Side-chain changes in a minibinder against an archaeal PIN domain

The binder covers a mostly helical surface on an archaeal PIN domain-containing protein. The patch includes a loop with a phenylalanine between two aspartates, and another that runs through glycine, serine, tyrosine and proline. All structures and binding effects described here are predicted by computation and have not been measured in a laboratory.

Target sequence: MTILVDTGVLYADHDFDASRHDAASTVLNVIYDGEFGQPYVSDYIYDEAVTLTLRRSGSFEPAKQLGEKLRGAGSYPKAYEMLRVSAAVFADTVDIFERYDDQALSFTDAASVALCQRHDIDSIVSFDDDFDGIVNRVDPATV

Starting binder, 63 residues: MKISPAEDVKKNEVLEVRMQKLSGGKWLVIVIVRDGDKRWQLTFIIDSEEEAEEVVEELRERM

Predicted structure:
């Protein structure tokens, strides 16, 4: 069993003052406990999460710390495996993004769908219900 | 070479530190820090209770 971790969950866990912090923190603790098997992130999710942290904080340090956690750098063990949006994944992402033209998927969300398909990832953990009907979603509020 | 969680947060104002057991004999060390007007949660996975206790003790000295 495997799970991809979406930007919103990573950010809300990191920002202690976020309205969804408790739900995000709880689900990530369950993931660290191994309940959903190996957790993954993508390079696109990394970019989005770290950039959002920099924008919301106005400070390099919390953005650096989130990046270190996701890469397993510094004092962090390698908890996540990072998947790359290769040229082939990018092509799949364009197709998915254009196929679901009536959904509110971002390009990053479409890339997450593509990666789940290519790597046989069972679920994505996300607050975004626009994944419903496309990939299996673990809603942090239900954990 | 492994660095201590305390080294990783050396520039931060530490507000809260706690630890939580995981089912595989590992431990979470959860640290709340202040950076400007916001608070950030840092979570470290530690391989033993003894190491986690040492980290917690070291960080609590900064509170």
């Amino acid at each position: 069993m495997t799970i991809l971790v979406d930007t919103g969950v990573l950010y809300a866990d990191h920002d202690f003052d976020a309205s969804r912090h408790d739900a995000a923190s709880t689900v990530l603790n369950v993931i660290y406990d191994g309940e959903f098997g190996q957790p993954y992130v993508s390079d696109y999710i990394y970019d989005e999460a770290v950039t959002l942290t920099l924008r919301r904080s106005g400070s390099f340090e919390p953005a650096k710390q989130l990046g270190e956690k996701l890469r397993g750098a510094g004092s962090y063990p390698k908890a996540y495996e990072m998947l790359r949006v290769s040229a082939a994944v990018f092509a799949d992402t364009v197709d998915i993004f254009e196929r679901y033209d009536d959904q509110a998927l971002s390009f990053t969300d479409a890339a997450s769908v593509a990666l789940c398909q290519r790597h046989d990832i069972d679920s994505i953990v996300s607050f975004d219900d626009d994944f419903d009907g496309i990939v299996n979603r673990v809603d942090p509020a239900t954990v | 070479m492994k660095i201590s969680p305390a080294e990783d947060v050396k520039k931060n104002e530490v507000l809260e530190v706690r630890m939580q057991k995981l089912s595989g004999g590992k431990w979470l060390v959860i640290v709340i820090v202040r950076d400007g007007d916001k608070r950030w949660q840092l979570t470290f996975i530690i391989d033993s209770e003894e190491e986690a206790e040492e980290v917690v003790e070291e960080l609590r000295e900064r509170m």

The binder's third strand lies along the target, with Arg39 and Gln41 pairing backbone to backbone with target Phe16 and His14. Its first two strands reach target Tyr32 and Asp33, and its N-terminal segment sits by target Gly74 and Ser75. Each mutant is made from the running best, initially this design.

L42V leaves predicted binding unchanged. On the third strand, Leu42 rests against target Gln65. The shorter valine keeps that contact and also meets target Tyr76, while binder Ser4 and Asp8 gain hydrogen bonds to target Ser75. The additions bring no clear advantage, and leucine stays.

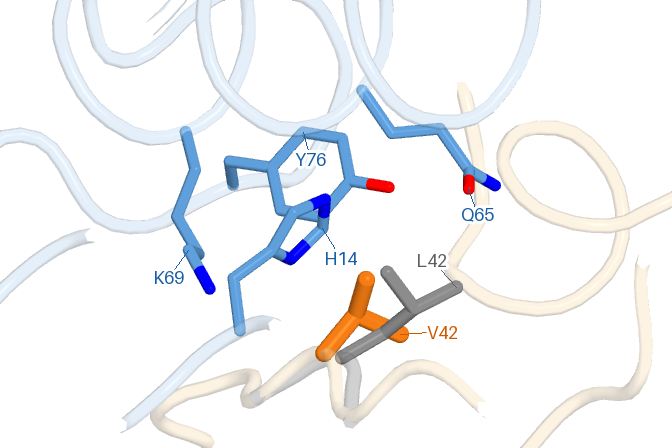
L42V near target His14, Gln65, Lys69 and Tyr76, with the old side chain gray, the new one orange and target residues blue. These views use one predicted model apiece and draw its polar contacts as dashes; the text counts only contacts that most of the models share.

S23Y with Q41N scores below the running best. On the first strand, tyrosine trades Ser23's side-chain hydrogen bond to target Asp33 for packing. Asn41 keeps the backbone pairing and still bonds to target Asp13, but loses glutamine's hydrogen bonds to target His21 and Ser25, plausibly because it is one carbon shorter. Either change could be responsible, and neither is kept.

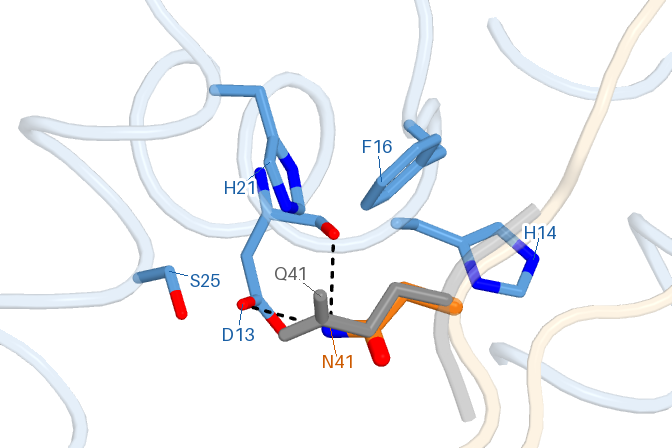
Q41N among target Asp13, His14, Phe16, His21 and Ser25.

D35H makes no appreciable difference to predicted binding. Asp35, on the second strand, hydrogen-bonds to target Ser59 and lies against Pro62. Histidine does both and also touches target Glu61, suggesting that the negative charge is dispensable. The running best stands.

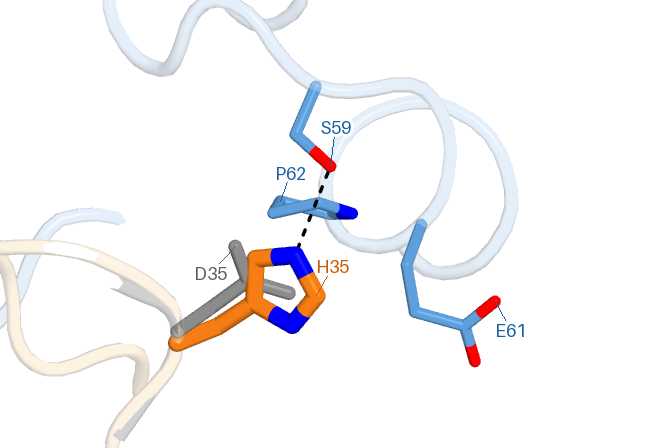
D35H beside target Ser59, Glu61 and Pro62.

W40Q is predicted to diminish binding greatly. Trp40 extends from the third strand to nestle among target Tyr11, His14, Asp15, Thr53, Ser57 and Pro62. With glutamine, the binder cannot be placed reliably on the target, so its new contacts are unknown. A smaller, polar side chain probably cannot replace the broad indole ring, and tryptophan stays.

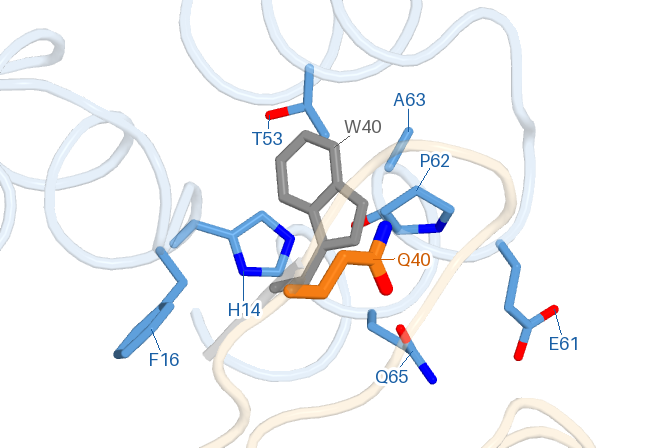
W40Q laid onto the earlier design's pose, near target His14, Thr53 and Pro62.

With I45L, predicted binding holds steady. Ile45, farther along the third strand, touches target Tyr32 and Pro77, whereas leucine reaches only Pro77. The tyrosine contact seems to matter little here, but the change offers no gain and is set aside.

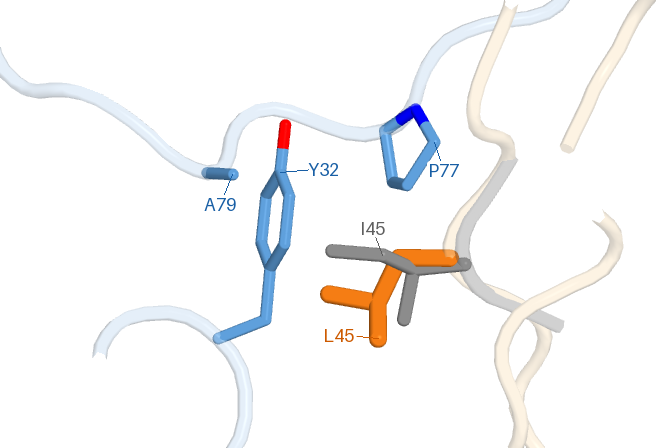
I45L near target Tyr32, Pro77 and Ala79.

W40T, Q41L and T43L together score far below the running best and are discarded. These third-strand changes remove the indole of Trp40 and the hydrogen-bonding amide of Gln41, along with Thr43, which only grazes target Tyr32 and Tyr76. No dependable bound arrangement emerges. Given W40Q, losing tryptophan may be explanation enough, though the other changes could contribute.

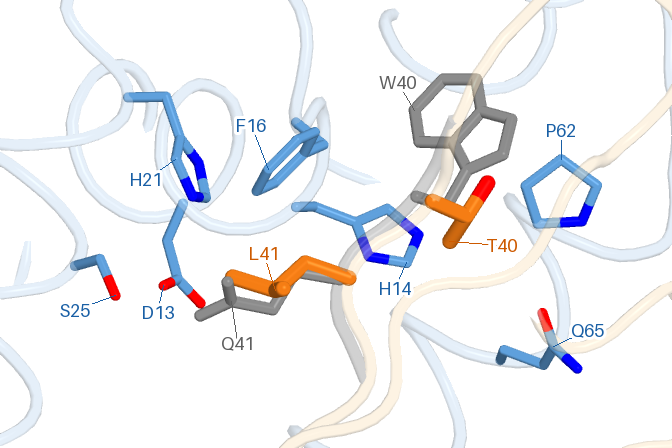
Q41L and W40T laid onto the earlier design's pose, near target Asp13, His14, His21 and Pro62.

Q41M is expected to hurt binding. Methionine preserves the backbone pairing with target His14 and lies against Phe16 and His21, but the side-chain hydrogen bonds to target Asp13, His21 and Ser25 disappear. Binder Leu28 also loses contact with target Asn29 and Tyr32. Hydrophobic packing appears to be a poor substitute at this polar site, so glutamine remains.

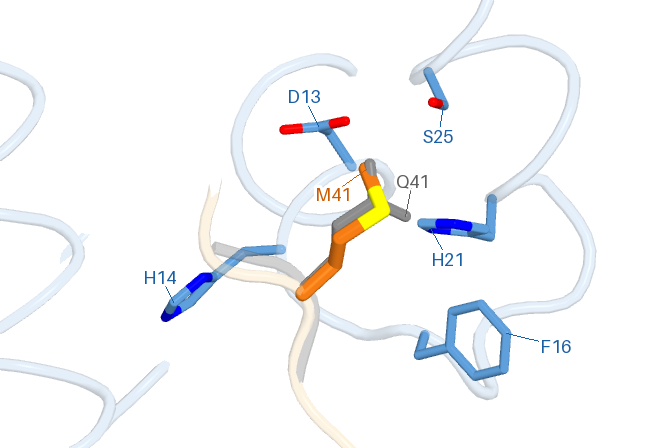
Q41M with target Asp13, His14, Phe16, His21 and Ser25.

D35M with F44S scores level with the running best and is not adopted. Met35 gives up the bond to target Ser59 and leans on Glu61 and Pro62. On the third strand, Ser44 loses phenylalanine's packing against target Ser75 and Tyr76, and binder Ile3 and Pro5 shed contacts with that loop. The contacts do not explain why these losses are tolerated.

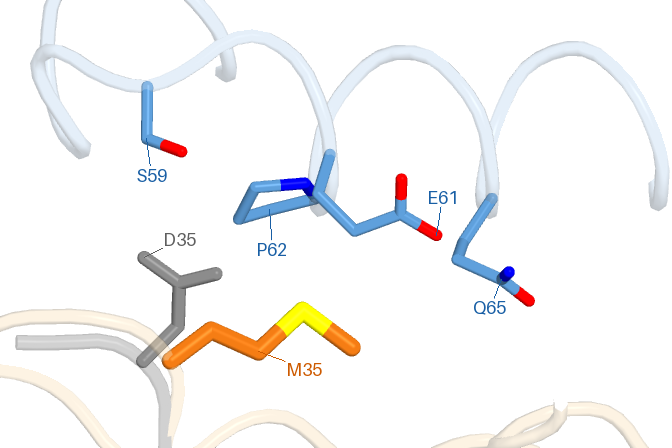
D35M near target Ser59, Glu61, Pro62 and Gln65.

Predicted binding is sharply reduced by L22K with D35L. On the first strand, Lys22 replaces leucine's packing against target Asp33 with a salt bridge and bonds to target Asn29, which binder Leu28 no longer touches. Leu35 loses the bond to target Ser59 and sits much as the tolerated methionine does. That casts suspicion on lysine despite its attractive contacts, although it is not tested alone. Both changes are dropped.

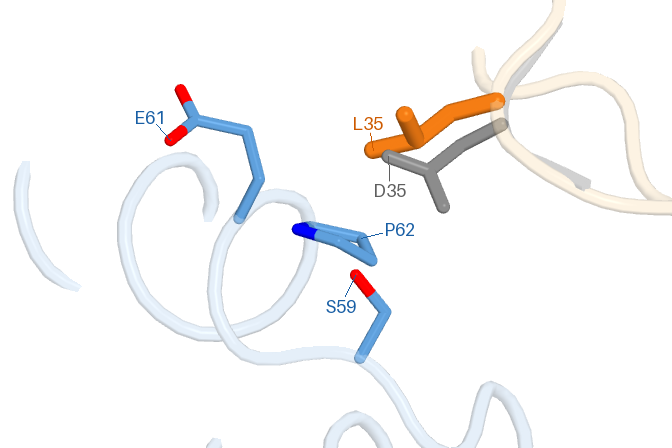
D35L beside target Ser59, Glu61 and Pro62.

S4G, D37I and L42F leave predicted binding about where it was. Loop positions 4 and 37 only brush the target before and after. The larger Phe42 adds target His14 and Pro62 to the existing Gln65 contact, and binder Asp8 gains a salt bridge to target Lys64. The extra contact does not register as a gain, so nothing is carried forward.

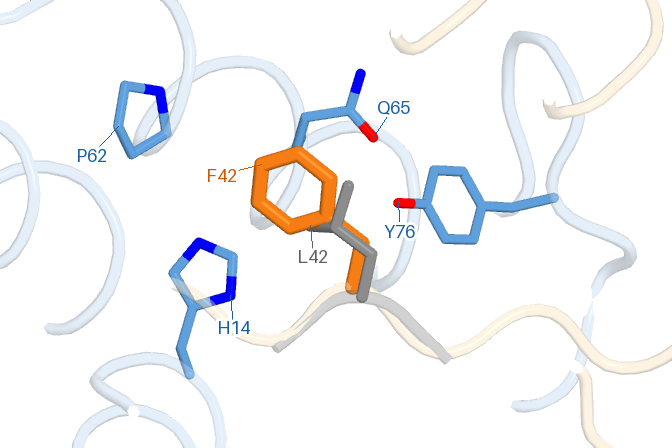
L42F among target His14, Pro62, Gln65 and Tyr76.

D35N with L42M is predicted to diminish binding and is rejected. Asn35 retains the contacts with target Ser59 and Pro62, and Met42 still rests on target Gln65. Binder Asn12 loses its hydrogen bond to that glutamine, but this also happens in mutants with unchanged scores. The cause is not evident from the contacts.

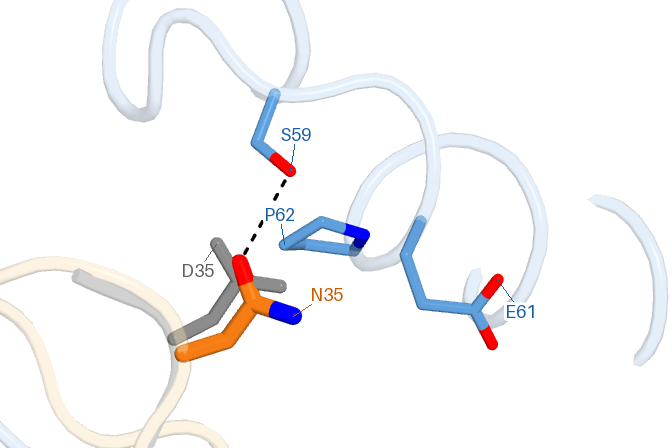
D35N next to target Ser59, Glu61 and Pro62.

S23R is expected neither to help nor to hurt. Arginine exchanges serine's side-chain hydrogen bond for salt bridges to target Asp33 and Glu35, while binder Asp8 loses its bond to target Ser75. The cost of ordering and desolvating a long, charged side chain may cancel the attraction. The starting design remains the running best.

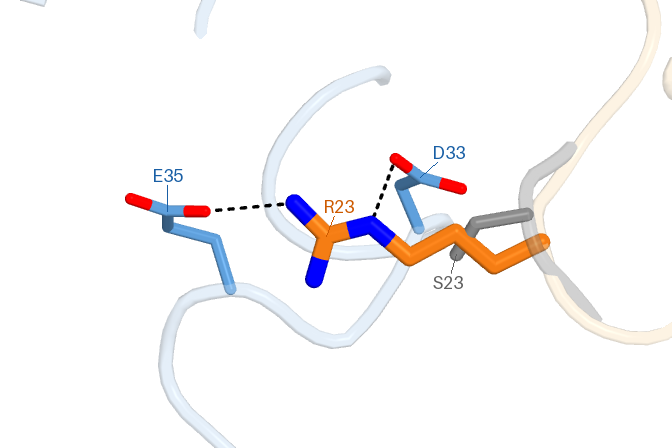
S23R beside target Asp33 and Glu35.

I3E with S4P improves predicted binding. In the N-terminal loop, Ile3 simply rests against target Gly74 and Ser75, and Ser4 hardly reaches them. Now Glu3 pairs backbone to backbone with target Gly74, and the backbones of both new residues bond to Ser75. Binder Asp8 shifts its hydrogen bond from target Ser75 to Tyr76. Proline may steady a suitable loop shape, though the changes cannot be credited separately. This mutant becomes the running best.

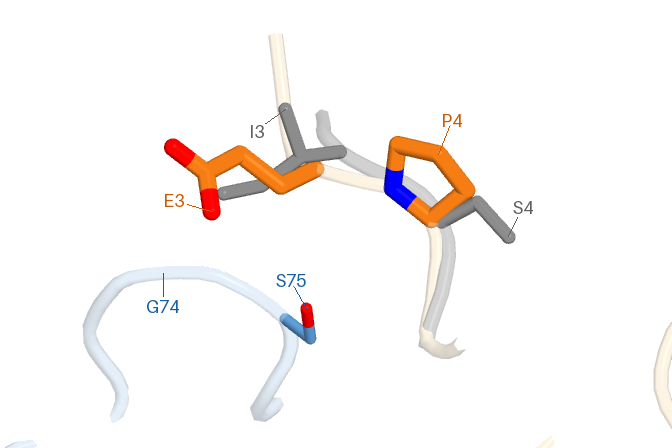
I3E and S4P alongside target Gly74 and Ser75.

K2D with K38Y scores far below the new running best. In that design Lys2 lies against target Ser75 and Tyr76; aspartate all but leaves the surface, and binder Glu3 loses its backbone pairing. On the third strand, Tyr38 contacts target Arg56 and Ser57 in place of lysine's salt bridge to target Asp15. Disruption at either site could account for the drop, and both lysines stay.

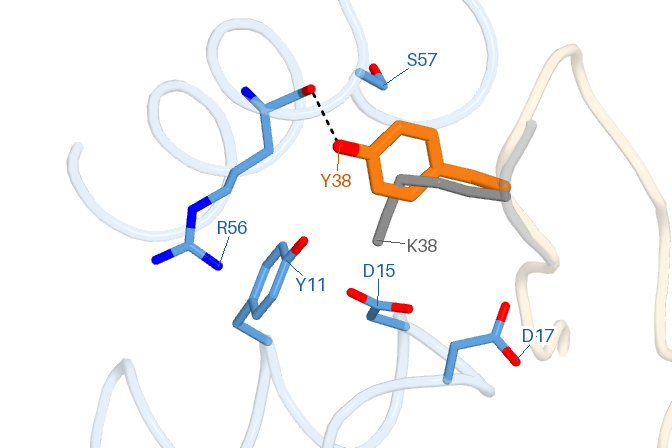
K38Y among target Tyr11, Asp15, Asp17, Arg56 and Ser57.

E3H, D8V and R39Y are expected to hurt binding considerably. His3 loses the backbone pairing with target Gly74. In the first helix, Val8 forfeits aspartate's hydrogen bonds to target Gln65 and Tyr76. Tyr39 maintains the backbone bonds and packing at target Phe16 and Asp17 but, being uncharged, loses arginine's salt bridge to Asp17. Any of these polar losses may matter, and none of the changes is retained.

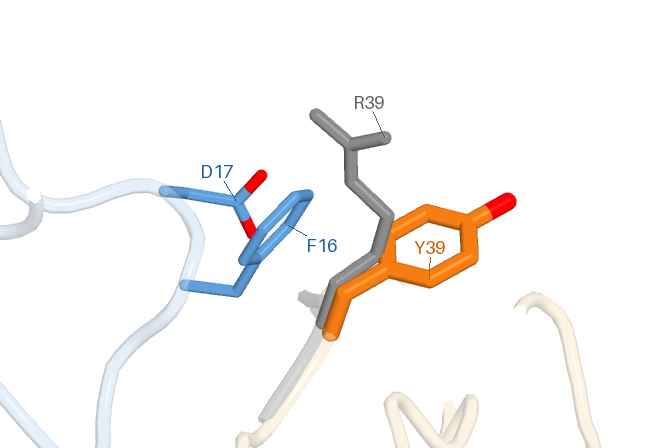
R39Y beside target Phe16 and Asp17.

Predicted binding is unchanged by I32V. Both side chains reach from the second strand to target Phe16, so isoleucine's extra carbon appears to add little. The running best keeps isoleucine.

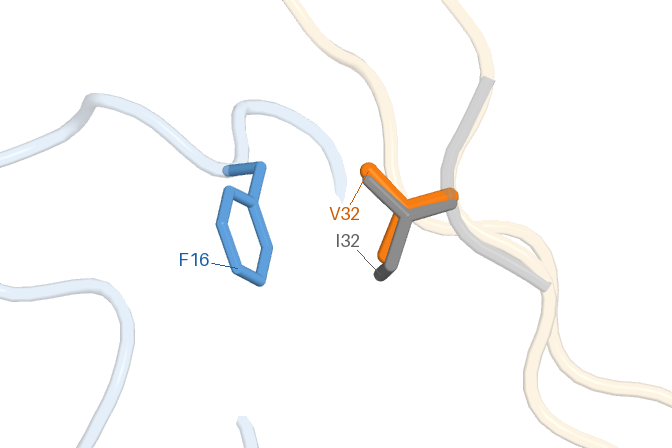
I32V next to target Phe16.

F44W is predicted to boost binding and is carried forward. Tryptophan preserves phenylalanine's packing against target Ser75 and Tyr76 and adds a hydrogen bond to Ser75, which a phenyl ring cannot donate. The binder's N-terminal contacts with this loop also rearrange, with gains and losses. Since serine is tolerated here in an earlier double mutant, the indole looks like a bonus at a position that does not strictly require a ring.

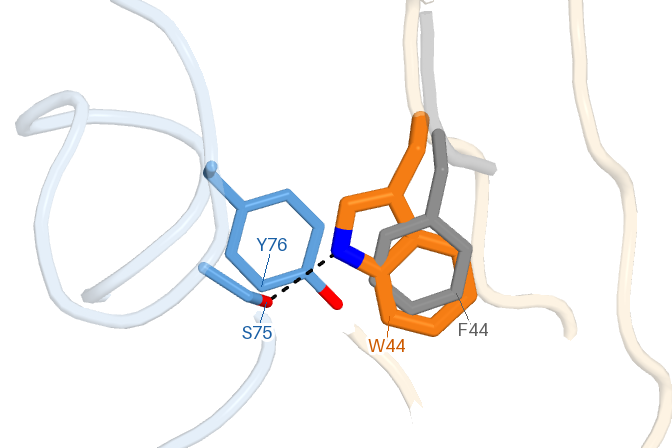
F44W alongside target Ser75 and Tyr76.

K2R, N12Q and K26R together score above the running best, and all are kept. Arg2 exchanges lysine's hydrogen bonds to the backbone of target Gly72 and Tyr76 for broader packing across Ser75, Tyr76 and Pro77. In a binder loop, Gln12 keeps asparagine's bond to target Gln65 and also reaches Glu61. On the second strand, Arg26 bonds to the backbone of target Tyr32, where lysine has no lasting contact. Longer reach may help at each site, but the contributions are not separated.

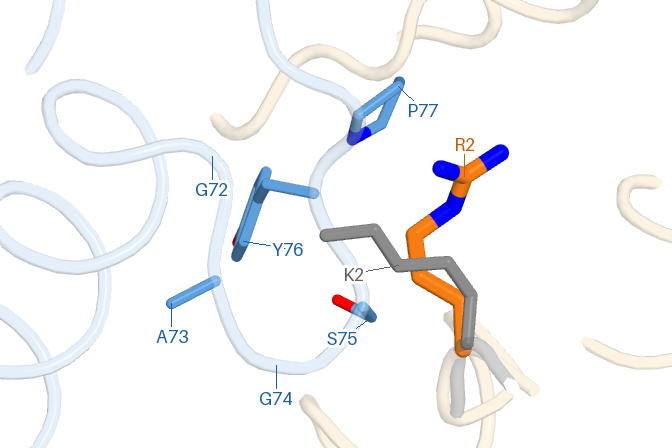
K2R beside the target stretch from Gly72 to Pro77.

This mutant is the overall best. It carries K2R, I3E, S4P, N12Q, K26R and F44W, its interface is modelled with confidence, and its predicted binding is greatly improved over the start.

Final binder: MREPPAEDVKKQEVLEVRMQKLSGGRWLVIVIVRDGDKRWQLTWIIDSEEEAEEVVEELRERM

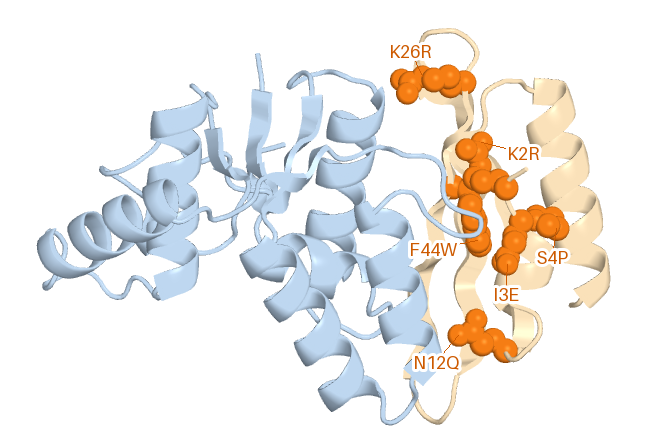
The final complex, with the target pale blue, the binder pale orange and side chains that differ from the start as orange spheres.

Against this target, the predictions favor a strand paired with the backbone of target His14 and Phe16. It should carry tryptophan at position 40 for broad packing and glutamine at 41 to hydrogen-bond with target Asp13, His21 and Ser25. Binder Lys38 and Arg39 complement target Asp15 and Asp17 and look worth keeping, as do binder Asp8 and Leu22, although that evidence comes from combined changes.

The predicted gains lie around this core, especially at the target loop from Gly74 to Pro77. They come from binder Trp44, from Glu3 with Pro4, and from Arg2 together with Gln12 and Arg26 elsewhere on the interface. Binder positions 23, 32, 35, 42 and 45 accept some substitutions without benefit. The predictions argue against shrinking Trp40, making position 41 shorter or nonpolar, loosening the N-terminal backbone pairing, or assuming that an added salt bridge will help.